Mutating a minibinder against ubiquinone biosynthesis O-methyltransferase

The target is a bacterial ubiquinone biosynthesis O-methyltransferase, or possibly one domain of it.

Target sequence: MDNNKVEELAFRIVGDMGGAFTMALGYIGDRLGIFKAMEGAGLLTSLELAEKTKLNERYVREWAKAMVAAEYLDYDPSSDRYIMTDEQACVLANEDSQMFVGGAFHFTTPTILNVRKIMDAFRNGGGISYSDIGEEIPEAIERFFRPGYVHFLAMDWLNTVPGLTVKLEEGVNIADIGCGCGQSSVAIAKAFPKSKVLGIDYHGSSIDRAKKLAASNGLTNIEFLEAFASAIPEKNFYDLICTLDCIHDMADPLSTLKVIREALTDNGTLFWSEPNASDNPLDCRNPVGKTFSSLSPFHCLTVSLAHCGSGLGTIIGESGARKLAEEAGYSCFEKLSIENPFNQFFALRR

Starting minibinder, 87 residues: GKEERHKLYSSGFFKFQFYINQQRLNGDIDDPETRRQTREEIRKMNETLEELGFPLITYEDFLEFVDSPAALRRFKRRIREHIARTS

Structure prediction before any mutation:
């Protein structure tokens, strides 16, 4: 019996418990507009904050103390006042910041509330379909990935594929499979107005949101299709197809990759993103790997199994992705040199 | 090596792009303190570009990058092509 190992695990679990409650309070701060109310407001007492947000002062006071303990807010003990600094606001309140993480709060708490349904899946197999996982989950996913799509997808990530952004600037056909609520599709269409973008997702309410997003941006070079990936119209047609954080959720990833291969032009590129973690669980002993490994039974695995799928889970790794690409018949598989804490990226050629 | 150059590029550009994005949202290019901060950020980026063996940028280049996301994207493309050629 190694007492140090026992103590280390016990304290790690205490830290995890603090993280869980902090994320839940972050969800409250995000969804009730408390973080946004503090942006630029300077030093506030808990009473002033409660009045500004029209919330109960006793709960706001407890919330504020917990946020200071989490270092999400600063506190001035001489005046008993709380402040969100400009730096904290970039992370917690400003939706347009490249460092915004409000989507993480919005996603995490509602996902964990499915724990009792996931217990049923542990006993009986099967899963929870995307339609049944919770109506706020698609929006939360949108908010989680939006900073990357808005600030980096067209600006940096697609630039890593040699010659690609020149083609996109000149005008080509593009498909975004698993487009969700359309943030990636809209980001591409905005950046490359001469190109034509087709977003495809089977989730009808997500497609409805995607259409509204494109319309609100005045875009004329983008369309959306509520369908499975197998219904992608055209063969040998798209110079770029994107699959962003979606292949691992699919019932039949190999079949999808084969359909994509047929839809690409001879010089077309599949731009494919997955969680930035190893398929070896010992290599996942870090914050990102821990997050994606623990998330998988609540979302990625259960959605796949609800459709009688392969059950790849959240983490397929570079080696798993390469193997799938080879089985699907792609001639080239490249892991792209993109620094990103959450995702790794691959370029495949027909 | 090539991997070290890509990491230098990525780290330098993440910070530089963050500053550009802040100027797009809240910047006042006529403010003297903003001008001073901008010159310092350009100097930092130029240290990275010099280490990569790539031509330096001017204040006018910076203003173009704030005004045009496409110009910044094309600039980044040129640097990535440079790293590929010189590695």
């Amino acid at each position: 019996m190694d007492n140090n190992k026992v103590e280390e695990l016990a304290f790690r679990i205490v830290g995890d418990m603090g993280g869980a409650f902090t994320m839940a309070l972050g969800y409250i701060g995000d969804r009730l507009g408390i973080f946004k109310a503090m942006e630029g407001a300077g030093l506030l007492t808990s009473l002033e904050l409660a009045e500004k947000t029209k919330l109960n002062e006793r709960y706001v006071r407890e919330w504020a103390k917990a946020m200071v303990a989490a270092e999400y807010l600063d506190y001035d003990p001489s005046s008993d006042r709380y402040i969100m600094t400009d730096e904290q606001a970039c992370v917690l309140a400003n939706e347009d910041s490249q460092m915004f993480v409000g989507g993480a709060f919005h996603f995490t708490t509602p996902t964990i509330l499915n724990v009792r349904k996931i217990m049923d899946a542990f006993r009986n197999g099967g899963g929870i379909s995307y339609s049944d996982i919770g109506e706020e989950i698609p929006e939360a996913i949108e908010r989680f990935f939006r900073p990357g799509y808005v600030h980096f997808l067209a600006m940096d990530w697609l630039n890593t594929v040699p010659g690609l952004t020149v083609k996109l600037e000149e005008g080509v056909n593009i498909a975004d499979i698993g487009c969700g609520c359309g943030q990636s599709s809209v980001a591409i269409a905005k950046a490359f107005p001469k190109s034509k973008v087709l977003g495809i997702d089977y989730h009808g309410s997500s497609i409805d949101r995607a259409k509204k997003l494109a319309a609100s941006n005045g875009l004329t070079n983008i369309e959306f299709l509520e369908a499975f990936a197998s219904a992608i119209p055209e063969k040998n047609f798209y110079d770029l197809i994107c699959t962003l954080d979606c292949i691992h959720d699919m019932a039949d990833p190999l079949s999808t990759l084969k359909v994509i291969r047929e839809a690409l032009t001879d010089n077309g590129t599949l731009f494919w993103s997955e969680p930035n973690a190893s398929d070896n669980p010992l290599d996942c002993r870090n914050p990102v790997g821990k997050t994606f490994s623990s998330l998988s039974p609540f979302h990625c695995l259960t959605v796949s199994l609800a459709h009688c799928g392969s059950g790849l889970g959240t983490i397929i790794g570079e080696s798993g992705a390469r193997k799938l690409a080879e089985e699907a018949g792609y001639s080239c598989f490249e892991k792209l040199s993109i620094e990103n804490p959450f995702n790794q990226f691959f370029a495949l050629r027909r | 090596g090539k991997e070290e150059r890509h990491k230098l590029y990525s780290s330098g550009f993440f910070k530089f792009q963050f500053y550009i994005n802040q100027q797009r949202l809240n910047g006042d290019i006529d403010d003297p303190e903003t001008r001073r901060q901008t010159r310092e950020e350009i100097r930092k980026m130029n240290e990275t570009l010099e280490e990569l063996g790539f031509p330096l940028i001017t204040y006018e280049d910076f203003l173009e990058f704030v005004d045009s996301p496409a110009a910044l994207r094309r600039f980044k493309r040129r640097i990535r092509e440079h790293i590929a050629r010189t590695s």

The site spans target helices and loops, mixing nonpolar residues (Met99, Phe152, Met155) with acidic ones (Asp156, Glu169, Glu339). The binder meets it with helices 1 and 4. Below, residues numbered 90 or higher are the target's, and the rest are the binder's. All structures and binding effects are computed, not measured, and may be mistaken. Each mutant is made from and compared with the working design, the best so far.

1. Q: What do F18I and P69K do? The binder's Phe18, in helix 1, rests against target Cys90, Gln98 and Met99, while Pro69, in helix 4, grazes Met155.
A: The pair is computed to be strongly unfavorable, and no reliable pose emerges. Isoleucine may not cover the patch the ring covers, but neither mutation is tested alone.

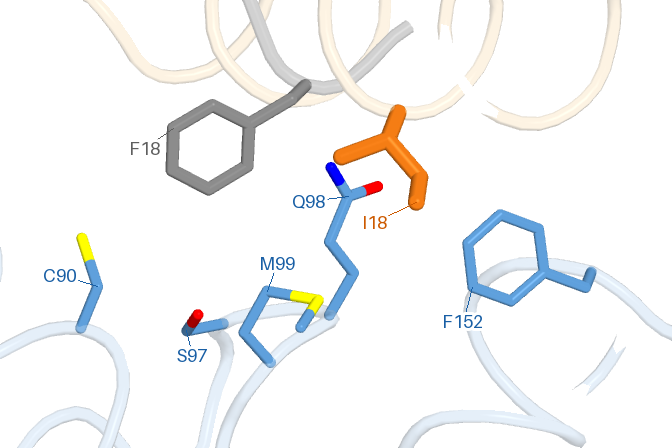
F18I near target Cys90, Gln98 and Met99, with the old side chain gray, the new one orange and target residues blue. Throughout, dashed lines are the polar contacts of just the one model drawn; the text follows the consensus of the predictions, so the two can differ.

2. Q: How do Q17S and R77N fare? In helix 1, Gln17 hydrogen-bonds to the target's His151 backbone and touches Phe152. In helix 4, Arg77 lies against Asn159 and Val166, hydrogen-bonds to Thr165 and forms a salt bridge with Glu169.
A: The modelled interface deteriorates sharply, leaving the binder's placement uncertain. The shorter side chains probably cannot reach the same partners.

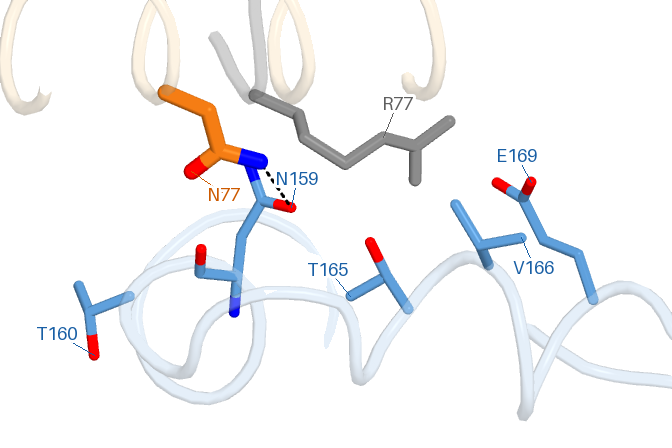
R77N beside target Asn159, Thr165, Val166 and Glu169.

3. Q: What follows from K76Y? Lys76, in helix 4, contacts target Met155 and pairs its charge with Asp156.
A: It is predicted to improve binding and becomes the working design. Tyr76 keeps the Met155 contact, while Asp156 gains a salt bridge from binder Arg80 and packing from Tyr9. The ring likely suits the nonpolar methionine, with Arg80 taking over the charge pairing.

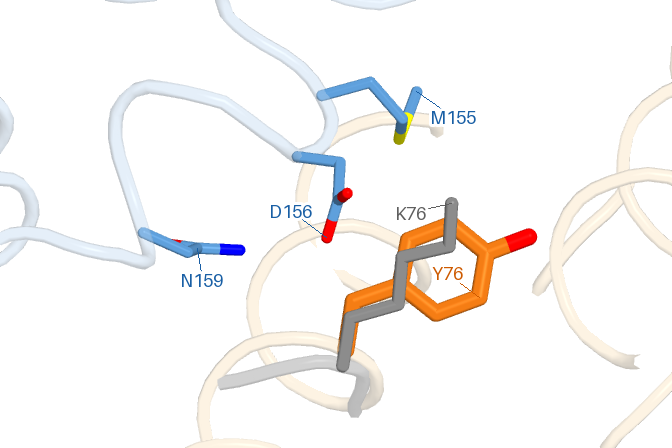
K76Y with target Met155, Asp156 and Asn159.

4. Q: What about R77K with R80G? Arg77 bridges to target Glu169. A turn along helix 4, Arg80 pairs with Asp156, leans on Asn159 and Thr160, and hydrogen-bonds to the Ser337 backbone.
A: This mutant is predicted to impair binding severely, and has no dependable pose. Lysine keeps the charge but lacks arginine's broad hydrogen-bonding group, while glycine removes a side chain and may loosen the helix.

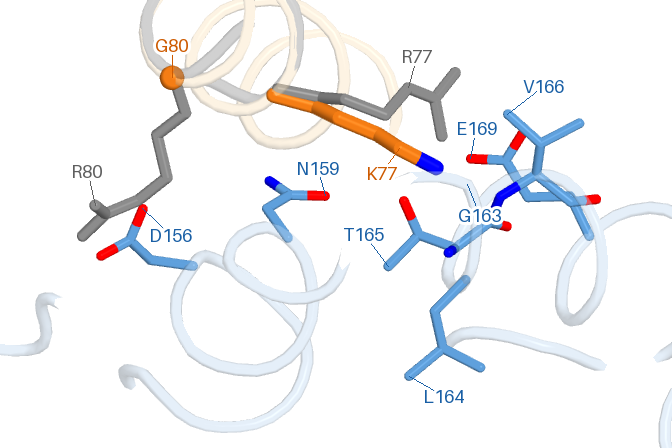
R77K and R80G laid onto the earlier pose, near target Asp156, Asn159 and Glu169.

5. Q: What does F13N do? Phe13, in helix 1, sits against target Phe152 and Asp156.
A: The mutation is computed to be roughly neutral and is not kept. Asn13 only brushes those residues, and binder Gln17 loses its bond to the His151 backbone. The ring's packing seems to contribute little.

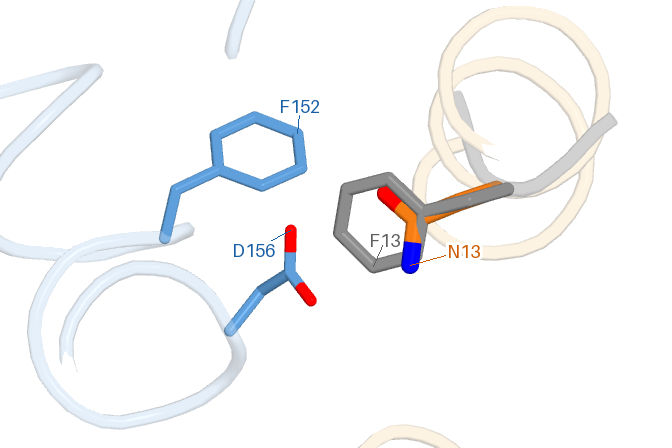
F13N next to target Phe152 and Asp156.

6. Q: What comes of K15P and Y76R? Lys15, in helix 1, has no lasting target contact, and Tyr76 rests on Met155.
A: Together they are computed to be highly unfavorable, and the binder cannot be placed with confidence. Proline may disrupt helix 1, though its effect cannot be separated from losing the tyrosine.

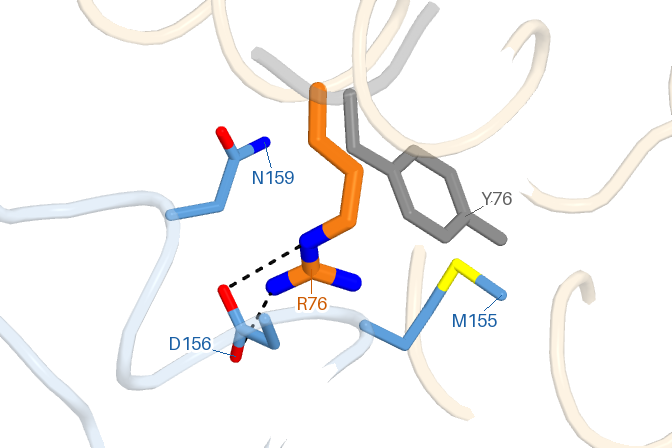
Y76R near target Met155, Asp156 and Asn159.

7. Q: How do R73L and R77V compare? Arg73, in helix 4, contacts target Met155 and Phe192 and bonds through its backbone to Asn159. Like Arg77, it pairs with Glu169.
A: The modelled interface deteriorates greatly, with no trustworthy pose. Nonpolar side chains cannot form salt bridges with Glu169, a plausible cause.

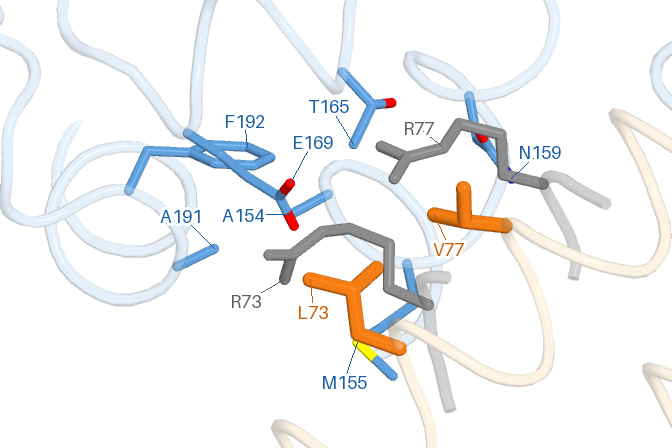
R73L and R77V among target Met155, Asn159, Glu169 and Phe192.

8. Q: What is the effect of L72F? Leu72, in helix 4, lies against target Met155.
A: It is predicted to impair binding. Phe72 still meets Met155, but binder Phe18 loses its backbone hydrogen bond to Gln98 and its contact with Met99. The bulkier ring may shift the binder at the expense of helix 1.

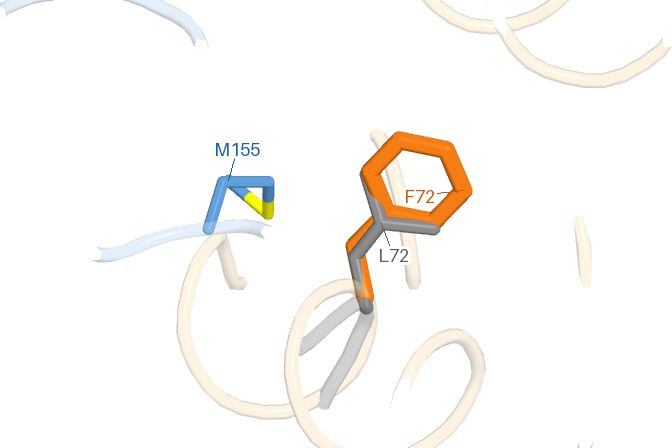
L72F beside target Met155.

9. Q: What happens with N21V and R77S? Asn21, in helix 1, hydrogen-bonds to target Gln98 and His151, while Arg77 reaches Thr165 and Glu169.
A: The combination is computed to be very unfavorable and yields no convincing pose. Valine's side chain cannot hydrogen-bond and serine is short and uncharged, so both helices may lose anchors.

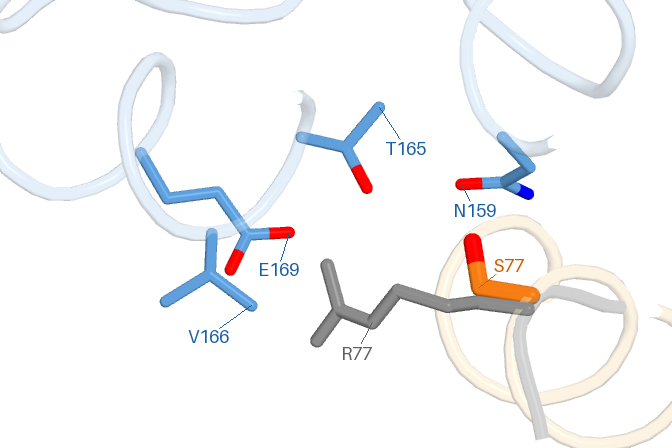
R77S laid onto the earlier pose, by target Asn159, Thr165 and Glu169.

10. Q: How does Y9L fare? Tyr9, in helix 1, touches and hydrogen-bonds to target Asp156.
A: The modelled interface deteriorates. Leu9 makes no persistent contact, and binder Arg80 loses its Asp156 salt bridge and Asn159 packing. Tyr76 leaves Met155 to bond with Asp156, while Phe13 picks up Met155 and Arg73 picks up Ala154. Tyr9 appears to organize the network around Asp156.

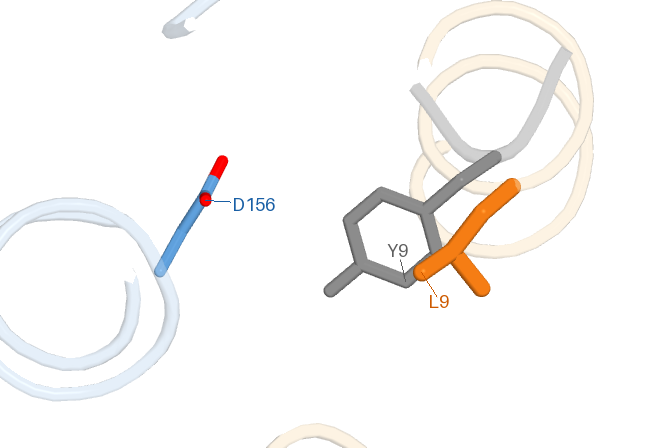
Y9L with target Asp156.

11. Q: What does Y76Q do, given that Tyr76 rests on target Met155?
A: It is computed to be unfavorable. Gln76 merely skims Met155, Asp156 and Asn159. Tyr9 stops packing against Asp156, and Arg80 against Asn159, although Phe13 gains Met155 and Gln17 bonds to Gln98. The smaller, polar side chain probably covers the methionine less well.

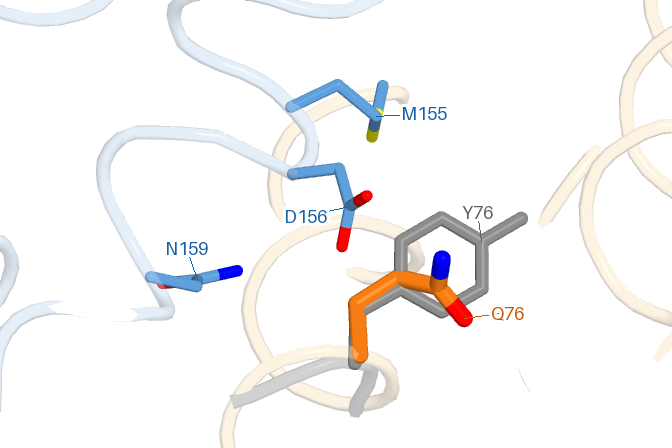
Y76Q beside target Met155, Asp156 and Asn159.

12. Q: What about R73E with R80N? Among their contacts, Arg73 pairs with target Glu169 and Arg80 with Asp156.
A: They are predicted to impair binding greatly, and the pose is unresolved. Glu73 would likely repel Glu169, and neutral Asn80 cannot form a salt bridge.

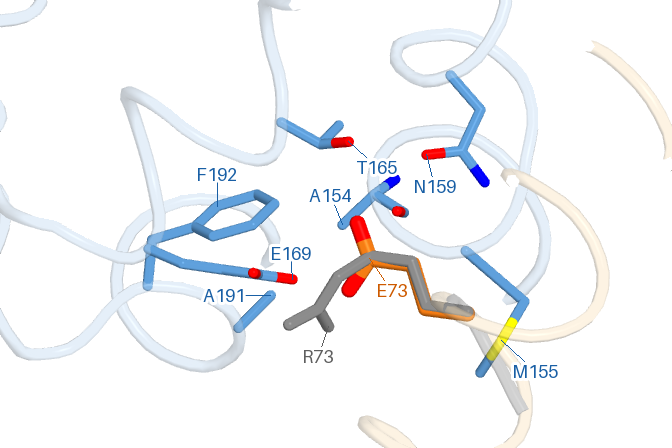
R73E laid onto the earlier pose, near target Met155, Glu169 and Phe192.

13. Q: What follows from H6Y and F14W in helix 1? His6 touches target Ser337. Phe14 sits against Met99 and Phe152, its backbone bonded to Gln98.
A: The modelled interface improves, and both mutations join the working design. Tyr6 keeps Ser337, Trp14 keeps only Met99, and Gln17 loses its His151 backbone bond. These contacts do not explain the gain, and neither mutation can be credited alone.

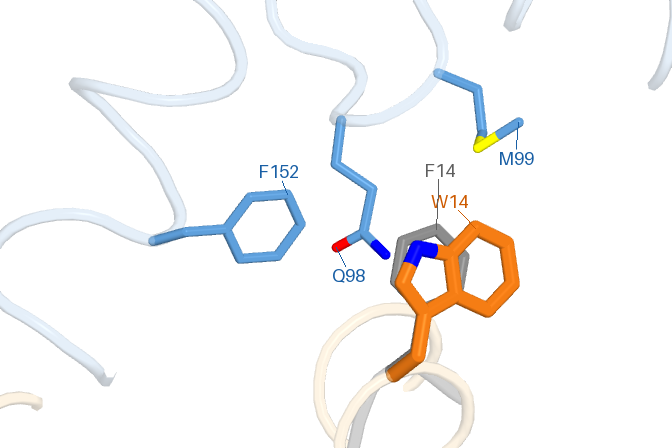
F14W among target Gln98, Met99 and Phe152.

14. Q: How does Y9L behave alongside P69D? Tyr9 bonds to target Asp156, and Pro69 lightly touches Met155.
A: The pair is computed to be strongly unfavorable. The binder adopts a different pose, where Leu9 has no stable contact and Asp69 grazes target Lys211. Y9L alone is milder in the previous working design, suggesting that Asp69 adds to the cost.

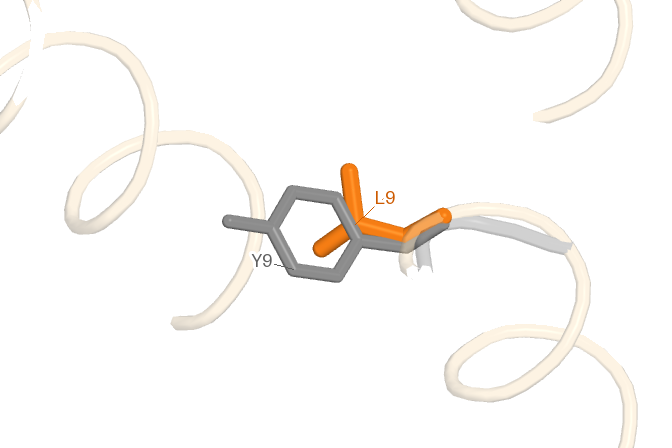
Y9L with the old binder laid onto the new pose, and no target residue close enough to draw.

15. Q: What do Q22F and R77L do? Gln22, in helix 1, just reaches target Cys90, and Arg77 engages Thr165 and Glu169.
A: The modelled interface deteriorates badly, and no credible pose remains. Leucine cannot make arginine's polar bonds, which may be the cause, though Phe22 could contribute.

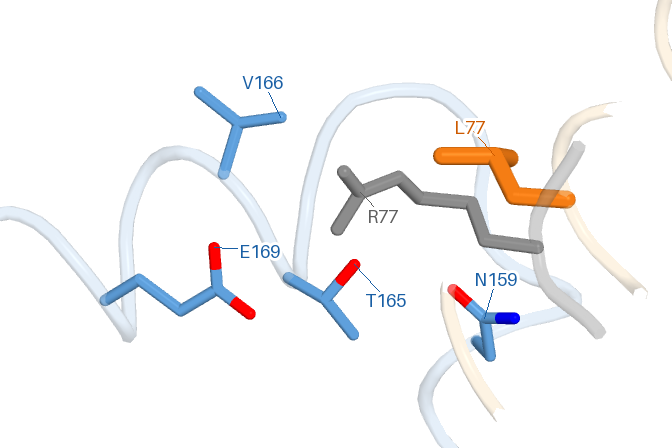
R77L near target Asn159, Thr165, Val166 and Glu169.

16. Q: What comes of F13M, where Phe13 lies against target Phe152 and Asp156?
A: The mutation is computed to be favorable and enters the working design. Met13 keeps those contacts, and neighbouring Trp14 now also packs against Gln98 and Phe152. Flexible methionine may let the tryptophan settle while supplying packing that asparagine lacks.

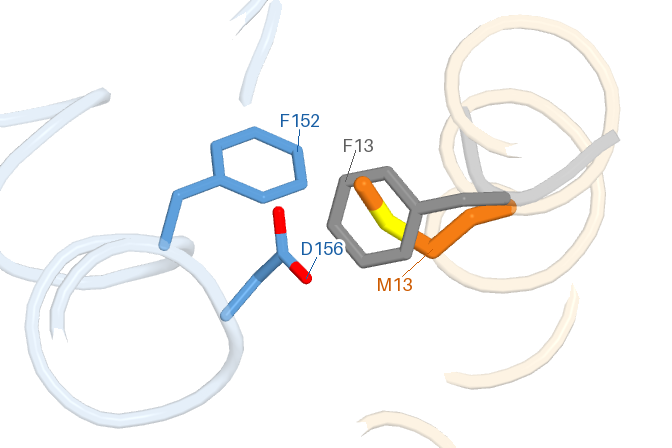
F13M beside target Phe152 and Asp156.

17. Q: How do Q17K and R77G compare? Gln17 now rests on target Phe152, while Arg77 contacts Asn159, Thr165 and Glu169.
A: They are predicted to impair binding severely. Lys17 bonds to the His151 backbone and packs against His151, Phe152 and Met155, but Gly77 only brushes Asn159, and Trp14 loses its Gln98 packing. Replacing the arginine with glycine probably outweighs the new contacts.

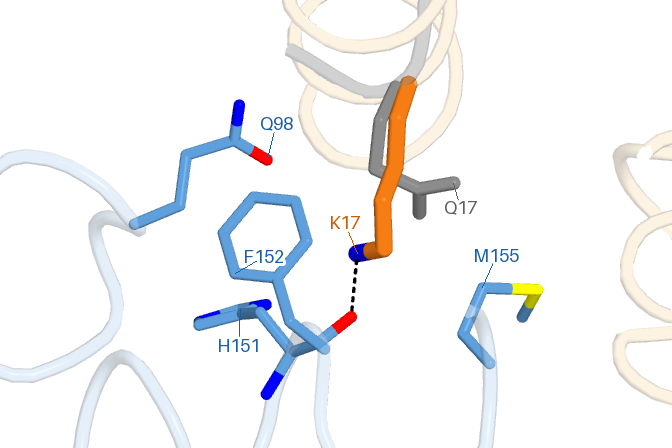
Q17K among target Gln98, His151, Phe152 and Met155.

The best design carries H6Y, F13M, F14W and K76Y. It is predicted to bind far better than the start, with a confidently modelled interface.

Final sequence: GKEERYKLYSSGMWKFQFYINQQRLNGDIDDPETRRQTREEIRKMNETLEELGFPLITYEDFLEFVDSPAALRRFYRRIREHIARTS

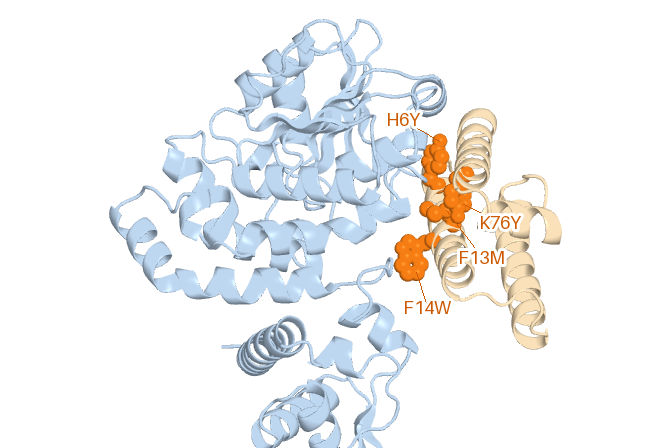
The final complex, with the target pale blue, the binder pale orange and side chains that differ from the start as orange spheres.

On binder helix 4, the predictions favor arginines facing the target's acids: Arg73, Arg74 and Arg77 at Glu169, and Arg80 at Asp156. Every mutant lacking Arg73, Arg77 or Arg80 fares far worse, though each carries two mutations. Against target Met155, they favor leucine over phenylalanine at 72, and tyrosine over lysine or glutamine at 76.

On helix 1, they favor Tyr9 bonding to Asp156, flexible Met13 against Phe152, and Tyr6 together with Trp14, which covers Gln98, Met99 and Phe152. Aromatic Phe18 near Cys90 and polar Asn21 at Gln98 and His151 are retained, though neither is tested alone.

The predictions argue against leucine at 9 and against shortening, neutralizing or reversing the charge of the tested arginines. Proline or glycine within the contacting helices also looks risky, on the evidence of paired mutations only.